The target was a TerB family tellurite resistance protein from Bacteria, possibly a single domain of it.

Target sequence: MMKYKIKKDQVQDILAIVLCIASKDGIISQTELTTLKKEFSNIFTLKLTDKQNNQALEDFFSSNDQIEDYLEKIEDHELRIPILRLSLISAASDGFDIKENIGYQKALMIWNLSNEEDVLKREDSSDSE

Starting binder, an antibody Fv with heavy chain (H:) and light chain (L:), each numbered sequentially from its first residue: VH: DVQLQESGPSLVKPSQTLSLTCSVTGDSVESNIWSWIRKFPGNRLEYMGYVNFAGDKYYNPSLKSRISITRDTSKNQYYLDLNSVTTEDTATYYCANGFGRYWGQGTLVTVSA VL: DIVLTQSPATLSVTPGNSVSLSCRASQSIYRMLHWYQQKSHESPRLLIKYASKSESGIPSRFRGRGRGTRFRLSINSVETEDFGMYFCQQGDEDPDTFGGGTKLEIK

The two are predicted to dock like this:
């Protein structure tokens, strides 16, 4: 059972954030796309379809929207950390340097999160409740 | 800045293959999803299929045994082949990007003996 | 396939008046509905995507709303250049499908 429930119509906003972070100079690799599809299904209860992925990519390449536009659309605050974790895993598959990722740093700032204390936190240590 | 232009025959005989070319300028054919859409007499639109960023293809099941969509990155073009046409394939054929933000001007193809 | 039913088939309006065009889906398509305009002898033009998001350069008098199975395109204060065909398209499930269209014509 996947950890986080999302609605089908949130998928495009989530993917937009991930693609803004995972891309380098407007380019995203096949390796990153394959990882994104796989890890999306590991993190969320919905399975990412090829159609949803294609729609998100087309939106990403045809839009001048900034990551800020999509960050504000995520109203369910418990999704913030899982979205950023998906972004990191997707970006890391291509050796991406997170320190230089402006989109990721903006997301941390706007969502008031810490990379070390929130996103990279050891969830296993907190499962004792 | 993105422009699409269809080219190909305006008249095709039944049982032959309809072949159309879409020339893309202002974007790389590898940087978008490229589709074919047709409009029948009477204003009915049908989404025929696409080729995506990775070169993967989707075809409308109503056409699946007859349709092929391919691309040529060196010419920055993509293509429609529709086999075994009948008079019911008479339509205006459009190339478009996947979300239909950019459309060609459309080309009328008549299938007639 | 998902069927989109547009109504009315024809809508006659005097310029300056406002109109609302309807699109109904045979099943929930969430917000995965897009609106196109097609004038005579022109290619379709994308107006609204995802039910309510206006494309760049589209006049603000065009507004989309709806979710699930019922969608509307509103045109406030219709202008003479607005006459033509309007199509809805769903992008929720393959194959994408289109409605039969609404013709907006001068009264």
């Amino acid at each position: 059972m996947m950890k986080y429930k999302i609605k089908k119509d949130q998928v495009q906003d989530i993917l937009a954030i991930v693609l803004c972070i995972a891309s380098k100079d407007g380019i995203i690799s096949q390796t990153e796309l394959t990882t994104l599809k796989k890890e999306f299904s590991n993190i969320f209860t919905l399975k990412l379809t090829d159609k949803q992925n294609n729609q998100a990519l087309e939106d990403f390449f045809s839009s001048n929207d900034q990551i800020e536009d999509y960050l504000e659309k995520i109203e369910d605050h418990e999704l913030r950390i899982p979205i950023l974790r998906l972004s990191l895993i997707s970006a890391a598959s291509d050796g991406f340097d997170i320190k230089e990722n402006i989109g990721y740093q903006k997301a941390l700032m706007i969502w008031n999160l810490s990379n070390e204390e929130d996103v990279l936190k050891r969830e296993d240590s907190s499962d004792s409740e | 800045d993105v422009q699409l232009q269809e080219s190909g025959p305006s008249l095709v005989k039944p049982s032959q293959t309809l072949s159309l070319t879409c020339s893309v300028t202002g974007d790389s054919v590898e940087s978008n999803i490229w589709s074919w859409i047709r409009k029948f007499p009477g204003n009915r639109l049908e989404y025929m299929g696409y080729v995506n960023f990775a070169g993967d293809k989707y075809y409308n099941p109503s056409l699946k045994s007859r349709i092929s969509i391919t691309r040529d990155t060196s010419k920055n073009q993509y293509y429609l082949d529709l086999n075994s046409v009948t008079t019911e394939d008479t339509a205006t054929y459009y190339c478009a990007n996947g979300f239909g933000r950019y459309w060609g001007q459309g080309t009328l193809v008549t299938v007639s003996a | 396939d998902i069927v989109l039913t547009q109504s009315p088939a024809t809508l006659s309006v005097t310029p300056g008046n406002s109109v609302s065009l309807s699109c109904r889906a045979s099943q929930s398509i969430y917000r995965m509905l897009h609106w196109y305009q097609q004038k005579s002898h022109e290619s379709p033009r994308l107006l609204i995507k995802y039910a309510s998001k206006s494309e760049s350069g589209i006049p603000s008098r065009f507004r989309g709303r709806g979710r699930g199975t019922r969608f509307r395109l509103s045109i406030n204060s219709v202008e003479t250049e607005d006459f033509g065909m309007y199509f809805c398209q769903q992008g929720d499930e393959d194959p994408d499908t289109f409605g039969g269209g609404t013709k907006l014509e001068i009264k």

Everything said here about structure and binding came from a structure prediction model; nothing was measured in an assay.

## Step 1: H:Ala54, L:Arg31 and L:Ser54

Entry — H:alanine 54 to phenylalanine, L:arginine 31 to serine and L:serine 54 to arginine, binder against the target: a predicted improvement on the running best, which at this point was the starting design.

H:Ala54, in CDR-H2, had made only slight contact with target Gln30. H:Phe54 packed against Gln30 and Leu33. In CDR-L1, L:Arg31 had formed a salt bridge with target Asp13 and a hydrogen bond to the backbone of Asp9; L:Ser31 kept only a light touch on Asp9. L:Ser54, in CDR-L2, had no lasting contact with the target, and neither did L:Arg54.

The likeliest contributor was the large aromatic side chain at H:54, which gave Leu33 a nonpolar partner. The three mutations were made together, though, so the gain could not be assigned to any one of them. All three were carried forward.

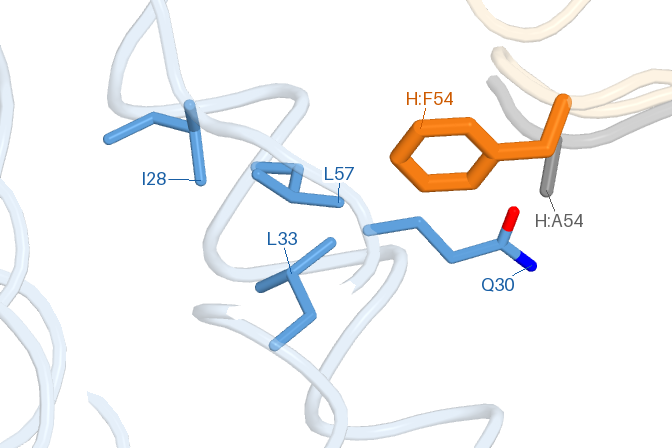
Close-up of H:alanine 54 to phenylalanine, with the old side chain in gray, the new one in orange and target residues Ile28, Gln30, Leu33 and Leu57 in blue. Only one of the repeated predictions is pictured each time, with dashes for its possible hydrogen bonds; some don't hold up in repeat predictions, and the text doesn't count them.

## Step 2: H:Ser31, H:Tyr50 and L:Glu93

With H:serine 31 to aspartate, H:tyrosine 50 to lysine and L:glutamate 93 to valine in place, the binder was predicted to underperform the running best by a wide margin.

Before the change, H:Tyr50 in CDR-H2 made a hydrogen bond to target Asn54. The other two positions sat at the margins: H:Ser31 in CDR-H1 lightly touched Phe61, and L:Glu93 in CDR-L3 lightly touched Lys51. The model did not settle on a reliable placement for the triple variant, so its new contacts could not be read.

Replacing an aromatic residue with a positively charged one at H:50 may have hurt, since target Lys51 lay nearby, but this step could not separate that mutation from the other two. The running best stayed as it was.

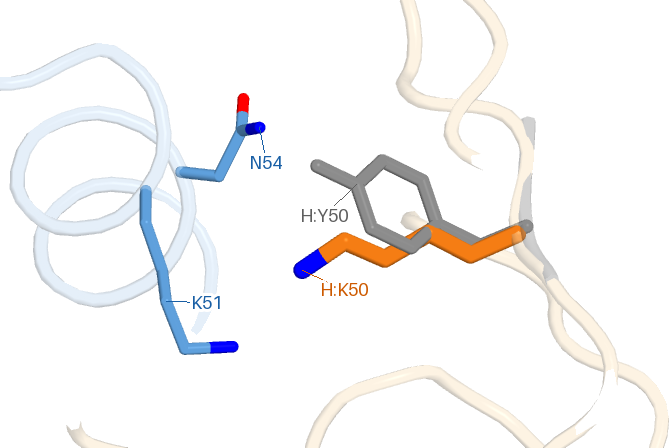
Close-up of H:tyrosine 50 to lysine, the variant laid onto the earlier design's pose, with target residues Lys51 and Asn54.

## Step 3: L:Lys53

As a result of L:lysine 53 to arginine, predicted affinity increased.

In the running best, L:Lys53 in CDR-L2 made only a passing contact with target Tyr70. L:Arg53 formed a salt bridge with Asp13 and packed against Lys73, even though that put two positive charges near each other. Elsewhere, H:Arg101 now packed against Ser62.

Both residues carry a positive charge, so charge alone did not distinguish them. The gain probably came from arginine's larger side chain engaging Asp13, which outweighed the awkward proximity to Lys73. The mutation was carried forward.

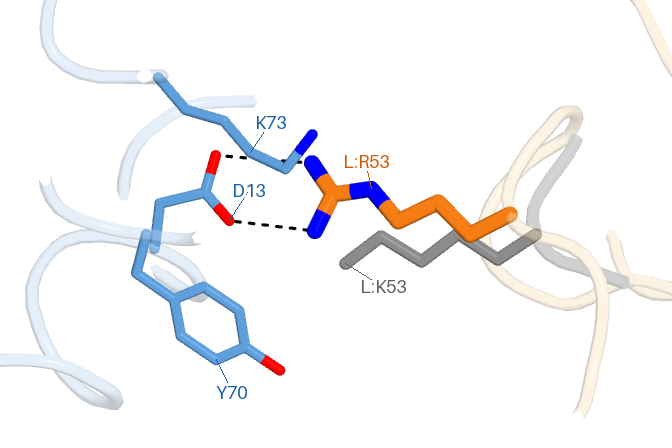
Close-up of L:lysine 53 to arginine, with target residues Asp13, Tyr70 and Lys73.

## Step 4: L:Tyr30

The L:tyrosine 30 to glycine variant — drop; it was predicted to bind the target worse.

L:Tyr30, in CDR-L1, had packed against target Lys8 and Asp9. L:Gly30 was left with a slight contact to Asp9. L:Asp92 added some packing against Lys8, which evidently did not make up the difference.

Glycine has no side chain, so the loss of the aromatic surface over Lys8 and Asp9 was the probable reason. The mutation was not kept.

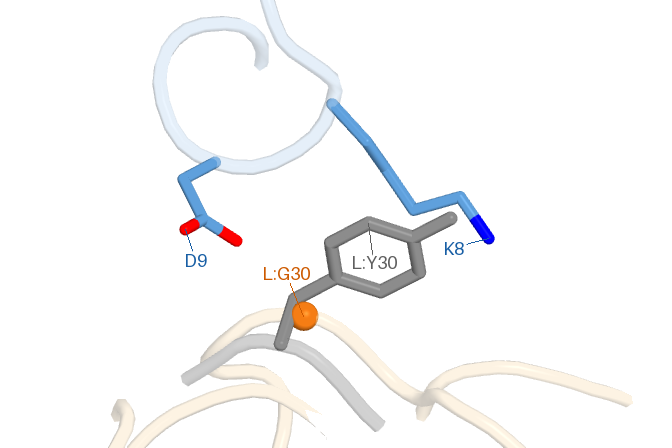
Close-up of L:tyrosine 30 to glycine, with target residues Lys8 and Asp9.

## Step 5: H:Gly98, L:Tyr50 and L:Gly91

Entry — H:glycine 98 to glutamine, L:tyrosine 50 to arginine and L:glycine 91 to valine, binder against the target: a large predicted regression from the running best.

Much of the contact pattern survived. H:Gln98, in CDR-H3, kept the backbone hydrogen bond to target Glu58 that H:Gly98 had made, and L:Val91, in CDR-L3, kept the backbone hydrogen bond to Gln55. At L:50, in CDR-L2, tyrosine had packed against Gln12 and Asp59 and hydrogen-bonded to Asp59. Arginine still packed against Gln12 and exchanged the hydrogen bond for a salt bridge with Asp59.

These contacts did not explain so large a loss, and the step could not show which mutation was responsible. None was carried forward.

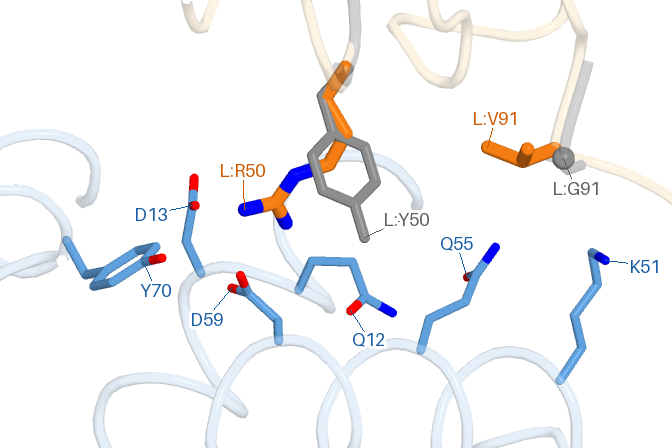
Close-up of L:tyrosine 50 to arginine and L:glycine 91 to valine, with target residues Gln12, Asp13, Lys51, Gln55, Asp59 and Tyr70.

## Step 6: L:Asp92

With L:aspartate 92 to histidine in place, the binder was predicted to underperform the running best.

L:Asp92, in CDR-L3, had formed a salt bridge with target Lys8. L:His92 still packed against Lys8, but the salt bridge was gone. H:Arg101 gained a hydrogen bond to the backbone of Ser62, without rescuing the variant.

The likely reason was charge: a lysine is better matched by a negative aspartate than by a histidine. The running best kept its aspartate.

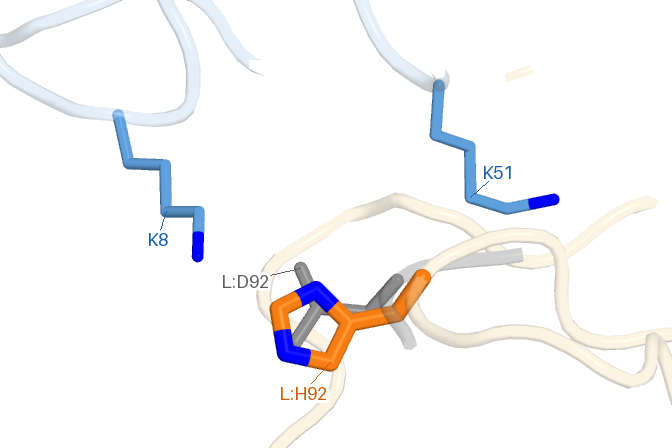
Close-up of L:aspartate 92 to histidine, with target residues Lys8 and Lys51.

## Step 7: H:Phe54

As a result of H:phenylalanine 54 to leucine, predicted affinity decreased.

This step revisited a position changed in Step 1, this time alone. H:Phe54 had packed against target Gln30 and Leu33; H:Leu54 held on to Gln30 but lost Leu33. Two hydrogen bonds appeared elsewhere, from H:Arg101 to the backbone of Ser62 and from L:Tyr50 to Gln12, yet the prediction still fell.

Leucine is nonpolar too, but smaller and without an aromatic ring, so its reduced reach across this patch probably accounted for the loss. Phenylalanine stayed.

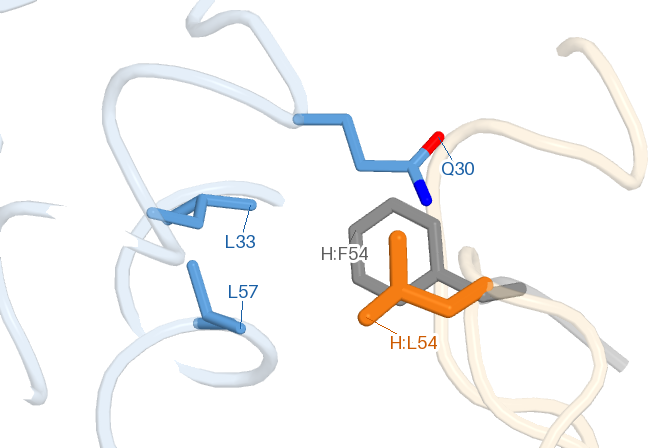
Close-up of H:phenylalanine 54 to leucine, with target residues Gln30, Leu33 and Leu57.

## Step 8: H:Phe99, L:Ser31 and L:Gly91

The variant with H:phenylalanine 99 to tyrosine, L:serine 31 to proline and L:glycine 91 to proline — drop; it was predicted to bind the target far worse.

H:Tyr99, in CDR-H3, kept the backbone hydrogen bond to target Glu58 and the packing on Glu58 and Asp59, and added hydrogen bonds to Asp59 and Ser62. The light chain fared differently. L:Ser31 had hydrogen-bonded to Asp9 through both backbone and side chain; L:Pro31 only packed against Lys8 and Asp9. L:Pro91 packed against Gln55 but lost the backbone hydrogen bond that L:Gly91 had made there.

Farther away, H:Tyr50 and H:Asn52 lost their hydrogen bonds to Asn54, and L:Tyr30 no longer packed against Lys8. L:Tyr50 gained contacts with Gln12 and Gln55, and H:Arg101 gained a hydrogen bond to the backbone of Ser62.

The lost hydrogen bonds plausibly outweighed the new ones, but the three mutations could not be judged separately. None was kept.

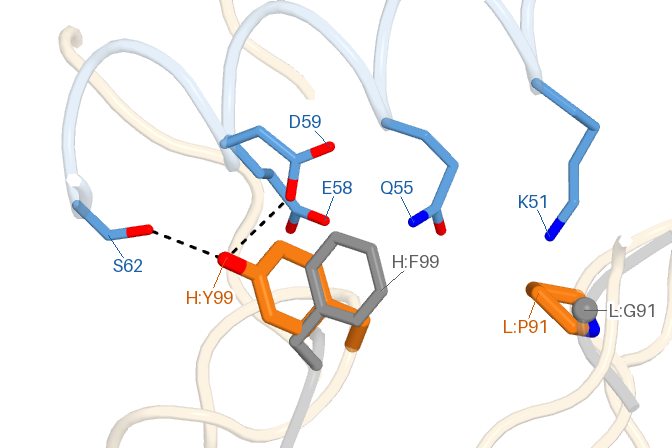
Close-up of H:phenylalanine 99 to tyrosine and L:glycine 91 to proline, with target residues Lys51, Gln55, Glu58, Asp59 and Ser62.

## Step 9: H:Tyr50

Entry — H:tyrosine 50 to arginine, binder against the target: a large predicted regression from the running best.

Here H:50 was changed on its own. The hydrogen bond from H:Tyr50 to target Asn54 disappeared, and H:Arg50 brought its positive charge close to Lys51. A new hydrogen bond from L:Tyr50 to Gln12 did not offset this.

Repulsion between like charges, together with the lost hydrogen bond, was the probable cause. Tyrosine remained in the running best.

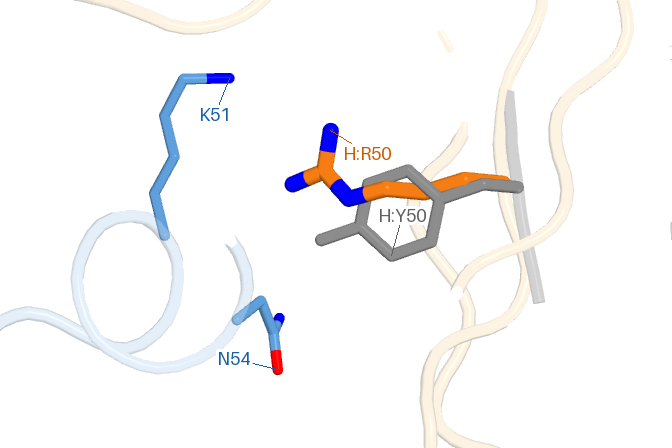
Close-up of H:tyrosine 50 to arginine, with target residues Lys51 and Asn54.

## Step 10: L:Gly91 to alanine

With L:glycine 91 to alanine in place, the binder was predicted to roughly match the running best.

L:Gly91 had used its backbone to hydrogen-bond to target Gln55, and L:Ala91 did the same. Alanine adds only a small methyl group, which this position apparently accommodated. With no clear gain, the running best kept glycine.

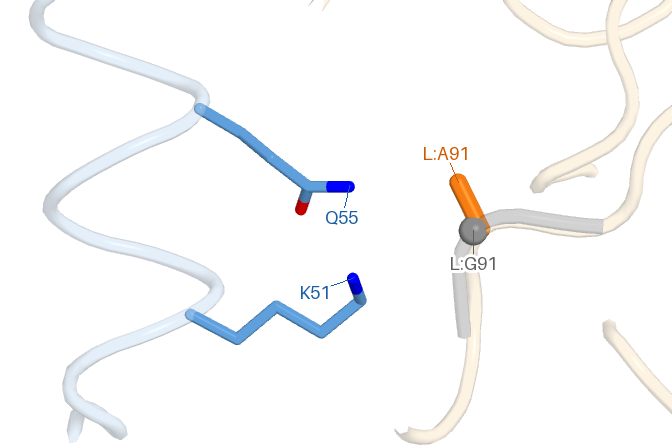
Close-up of L:glycine 91 to alanine, with target residues Lys51 and Gln55.

## Step 11: L:Arg53

As a result of L:arginine 53 to phenylalanine, predicted affinity decreased sharply.

L:Arg53 had held a salt bridge with target Asp13 and packed against Lys73. L:Phe53 made no lasting contact with the target, and L:Tyr50 stopped packing against Gln12.

An uncharged aromatic side chain cannot form a salt bridge with Asp13, which probably explains much of the fall. Arginine was retained.

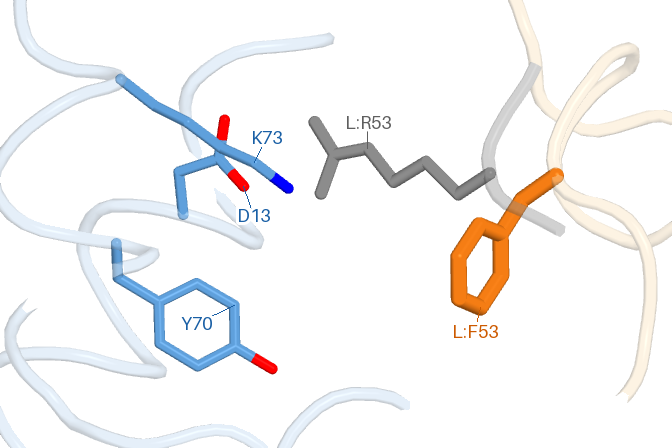
Close-up of L:arginine 53 to phenylalanine, with target residues Asp13, Tyr70 and Lys73.

## Step 12: L:Gly91 to glutamine

The L:glycine 91 to glutamine variant — drop; it was predicted to bind the target worse.

L:Gln91 kept the backbone hydrogen bond to target Gln55, so the listed contacts did not account for the loss. Size offers a tentative explanation: alanine had been tolerated here, and glutamine is considerably larger. Glycine stayed in the running best.

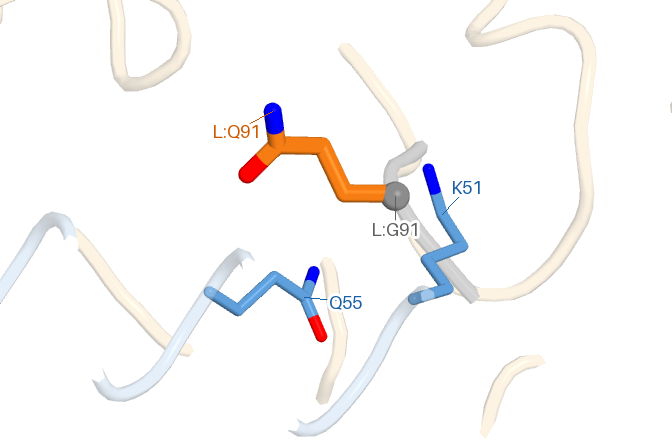
Close-up of L:glycine 91 to glutamine, with target residues Lys51 and Gln55.

## Step 13: L:Glu93

Entry — L:glutamate 93 to methionine, binder against the target: no clear predicted change from the running best.

Both L:Glu93 and L:Met93 made only marginal contact with target Lys51. Giving up a negative charge near a lysine might have been expected to cost something, but the contact was probably too slight to matter. The mutation was not carried forward.

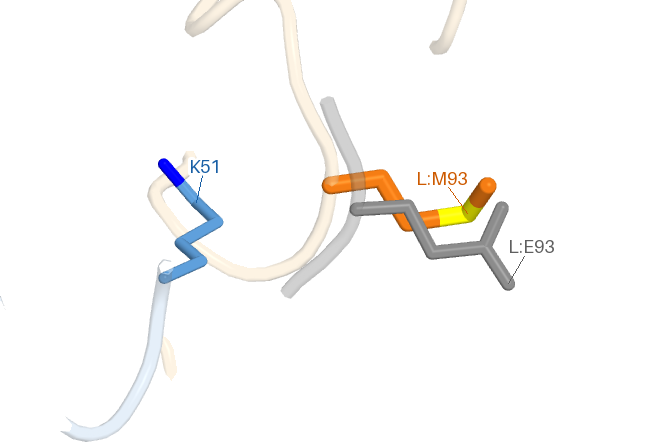
Close-up of L:glutamate 93 to methionine, with target residue Lys51.

## Step 14: H:Arg101

With H:arginine 101 to tyrosine in place, the binder was predicted to outperform the running best.

H:Arg101, in CDR-H3, had packed against target Ser62. H:Tyr101 packed against Glu58, Asp59, Ser62 and Ser63 and hydrogen-bonded to Asp59. Its neighbor H:Tyr102 gained a hydrogen bond to the backbone of Ser62. There were costs: H:Asn97 and the backbone of H:Gly98 lost their hydrogen bonds to Glu58, and H:Phe99 no longer packed against Asp59.

Tyrosine's combination of aromatic surface and polar hydroxyl probably suited this mixed patch, enough to outweigh those losses. The mutation was carried forward.

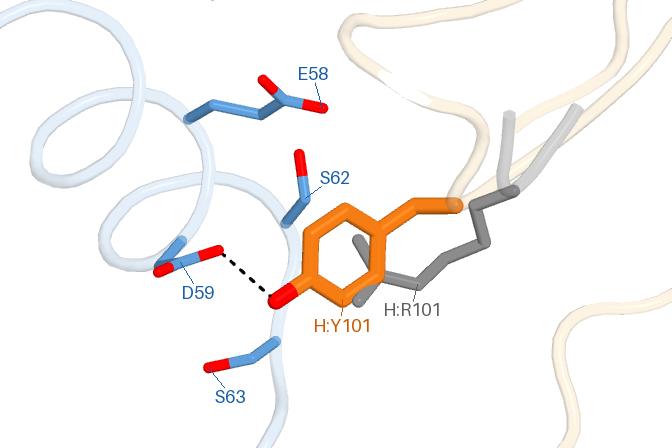
Close-up of H:arginine 101 to tyrosine, with target residues Glu58, Asp59, Ser62 and Ser63.

## The final design

The last running best was the overall best, predicted to bind far better than the starting design. It carried H:Phe54, H:Tyr101, L:Ser31, L:Arg53 and L:Arg54.

Final binder, heavy and light chains: VH: DVQLQESGPSLVKPSQTLSLTCSVTGDSVESNIWSWIRKFPGNRLEYMGYVNFFGDKYYNPSLKSRISITRDTSKNQYYLDLNSVTTEDTATYYCANGFGYYWGQGTLVTVSA VL: DIVLTQSPATLSVTPGNSVSLSCRASQSIYSMLHWYQQKSHESPRLLIKYASRRESGIPSRFRGRGRGTRFRLSINSVETEDFGMYFCQQGDEDPDTFGGGTKLEIK

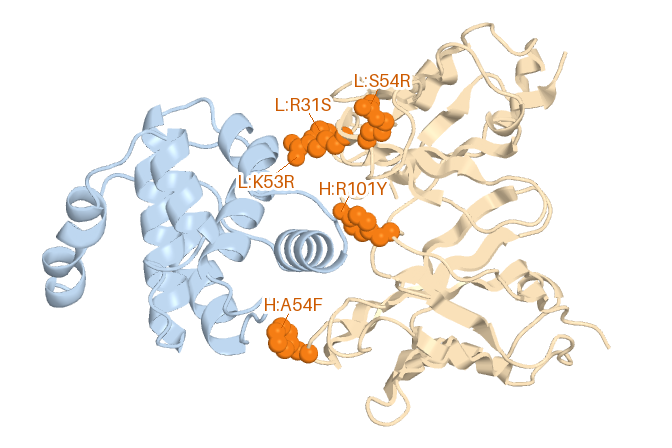
The whole final complex, with the target in pale blue, the binder in pale orange and the side chains that differ from the start as orange spheres.

## What this target wants from a binder

On the heavy chain, the predictions favored aromatic residues at three positions. H:54 wanted phenylalanine against Gln30 and Leu33, with leucine a weaker substitute. H:50 wanted tyrosine beside Asn54; arginine there was predicted to be strongly harmful, and lysine also appeared in a failed combination. H:101 favored tyrosine over arginine, facing Glu58, Asp59, Ser62 and Ser63.

On the light chain, charge had to match locally. L:53 favored arginine, which could pair with Asp13; lysine was weaker and phenylalanine much worse. L:92 favored aspartate opposite Lys8. L:30 favored tyrosine over glycine, for its packing on Lys8 and Asp9. L:91 favored a small residue: glycine and alanine were about equal, glutamine was worse, and valine and proline appeared only in failed combinations. L:93 mattered little when changed to methionine.

Some positions stayed unresolved. L:Ser31 and L:Arg54 arrived together with H:Phe54, so their own value was unknown, as were the separate effects of the mutations at H:31, H:98, H:99 and L:50. L:Asp94 and L:Asp96 formed salt bridges with Lys51 in the final model, but neither was tested.

The predictions therefore advised against placing positive charge near Lys51, removing aromatic surface from H:54 or L:30, and putting bulk at L:91. They also showed that keeping a hydrogen bond was no guarantee of keeping predicted affinity.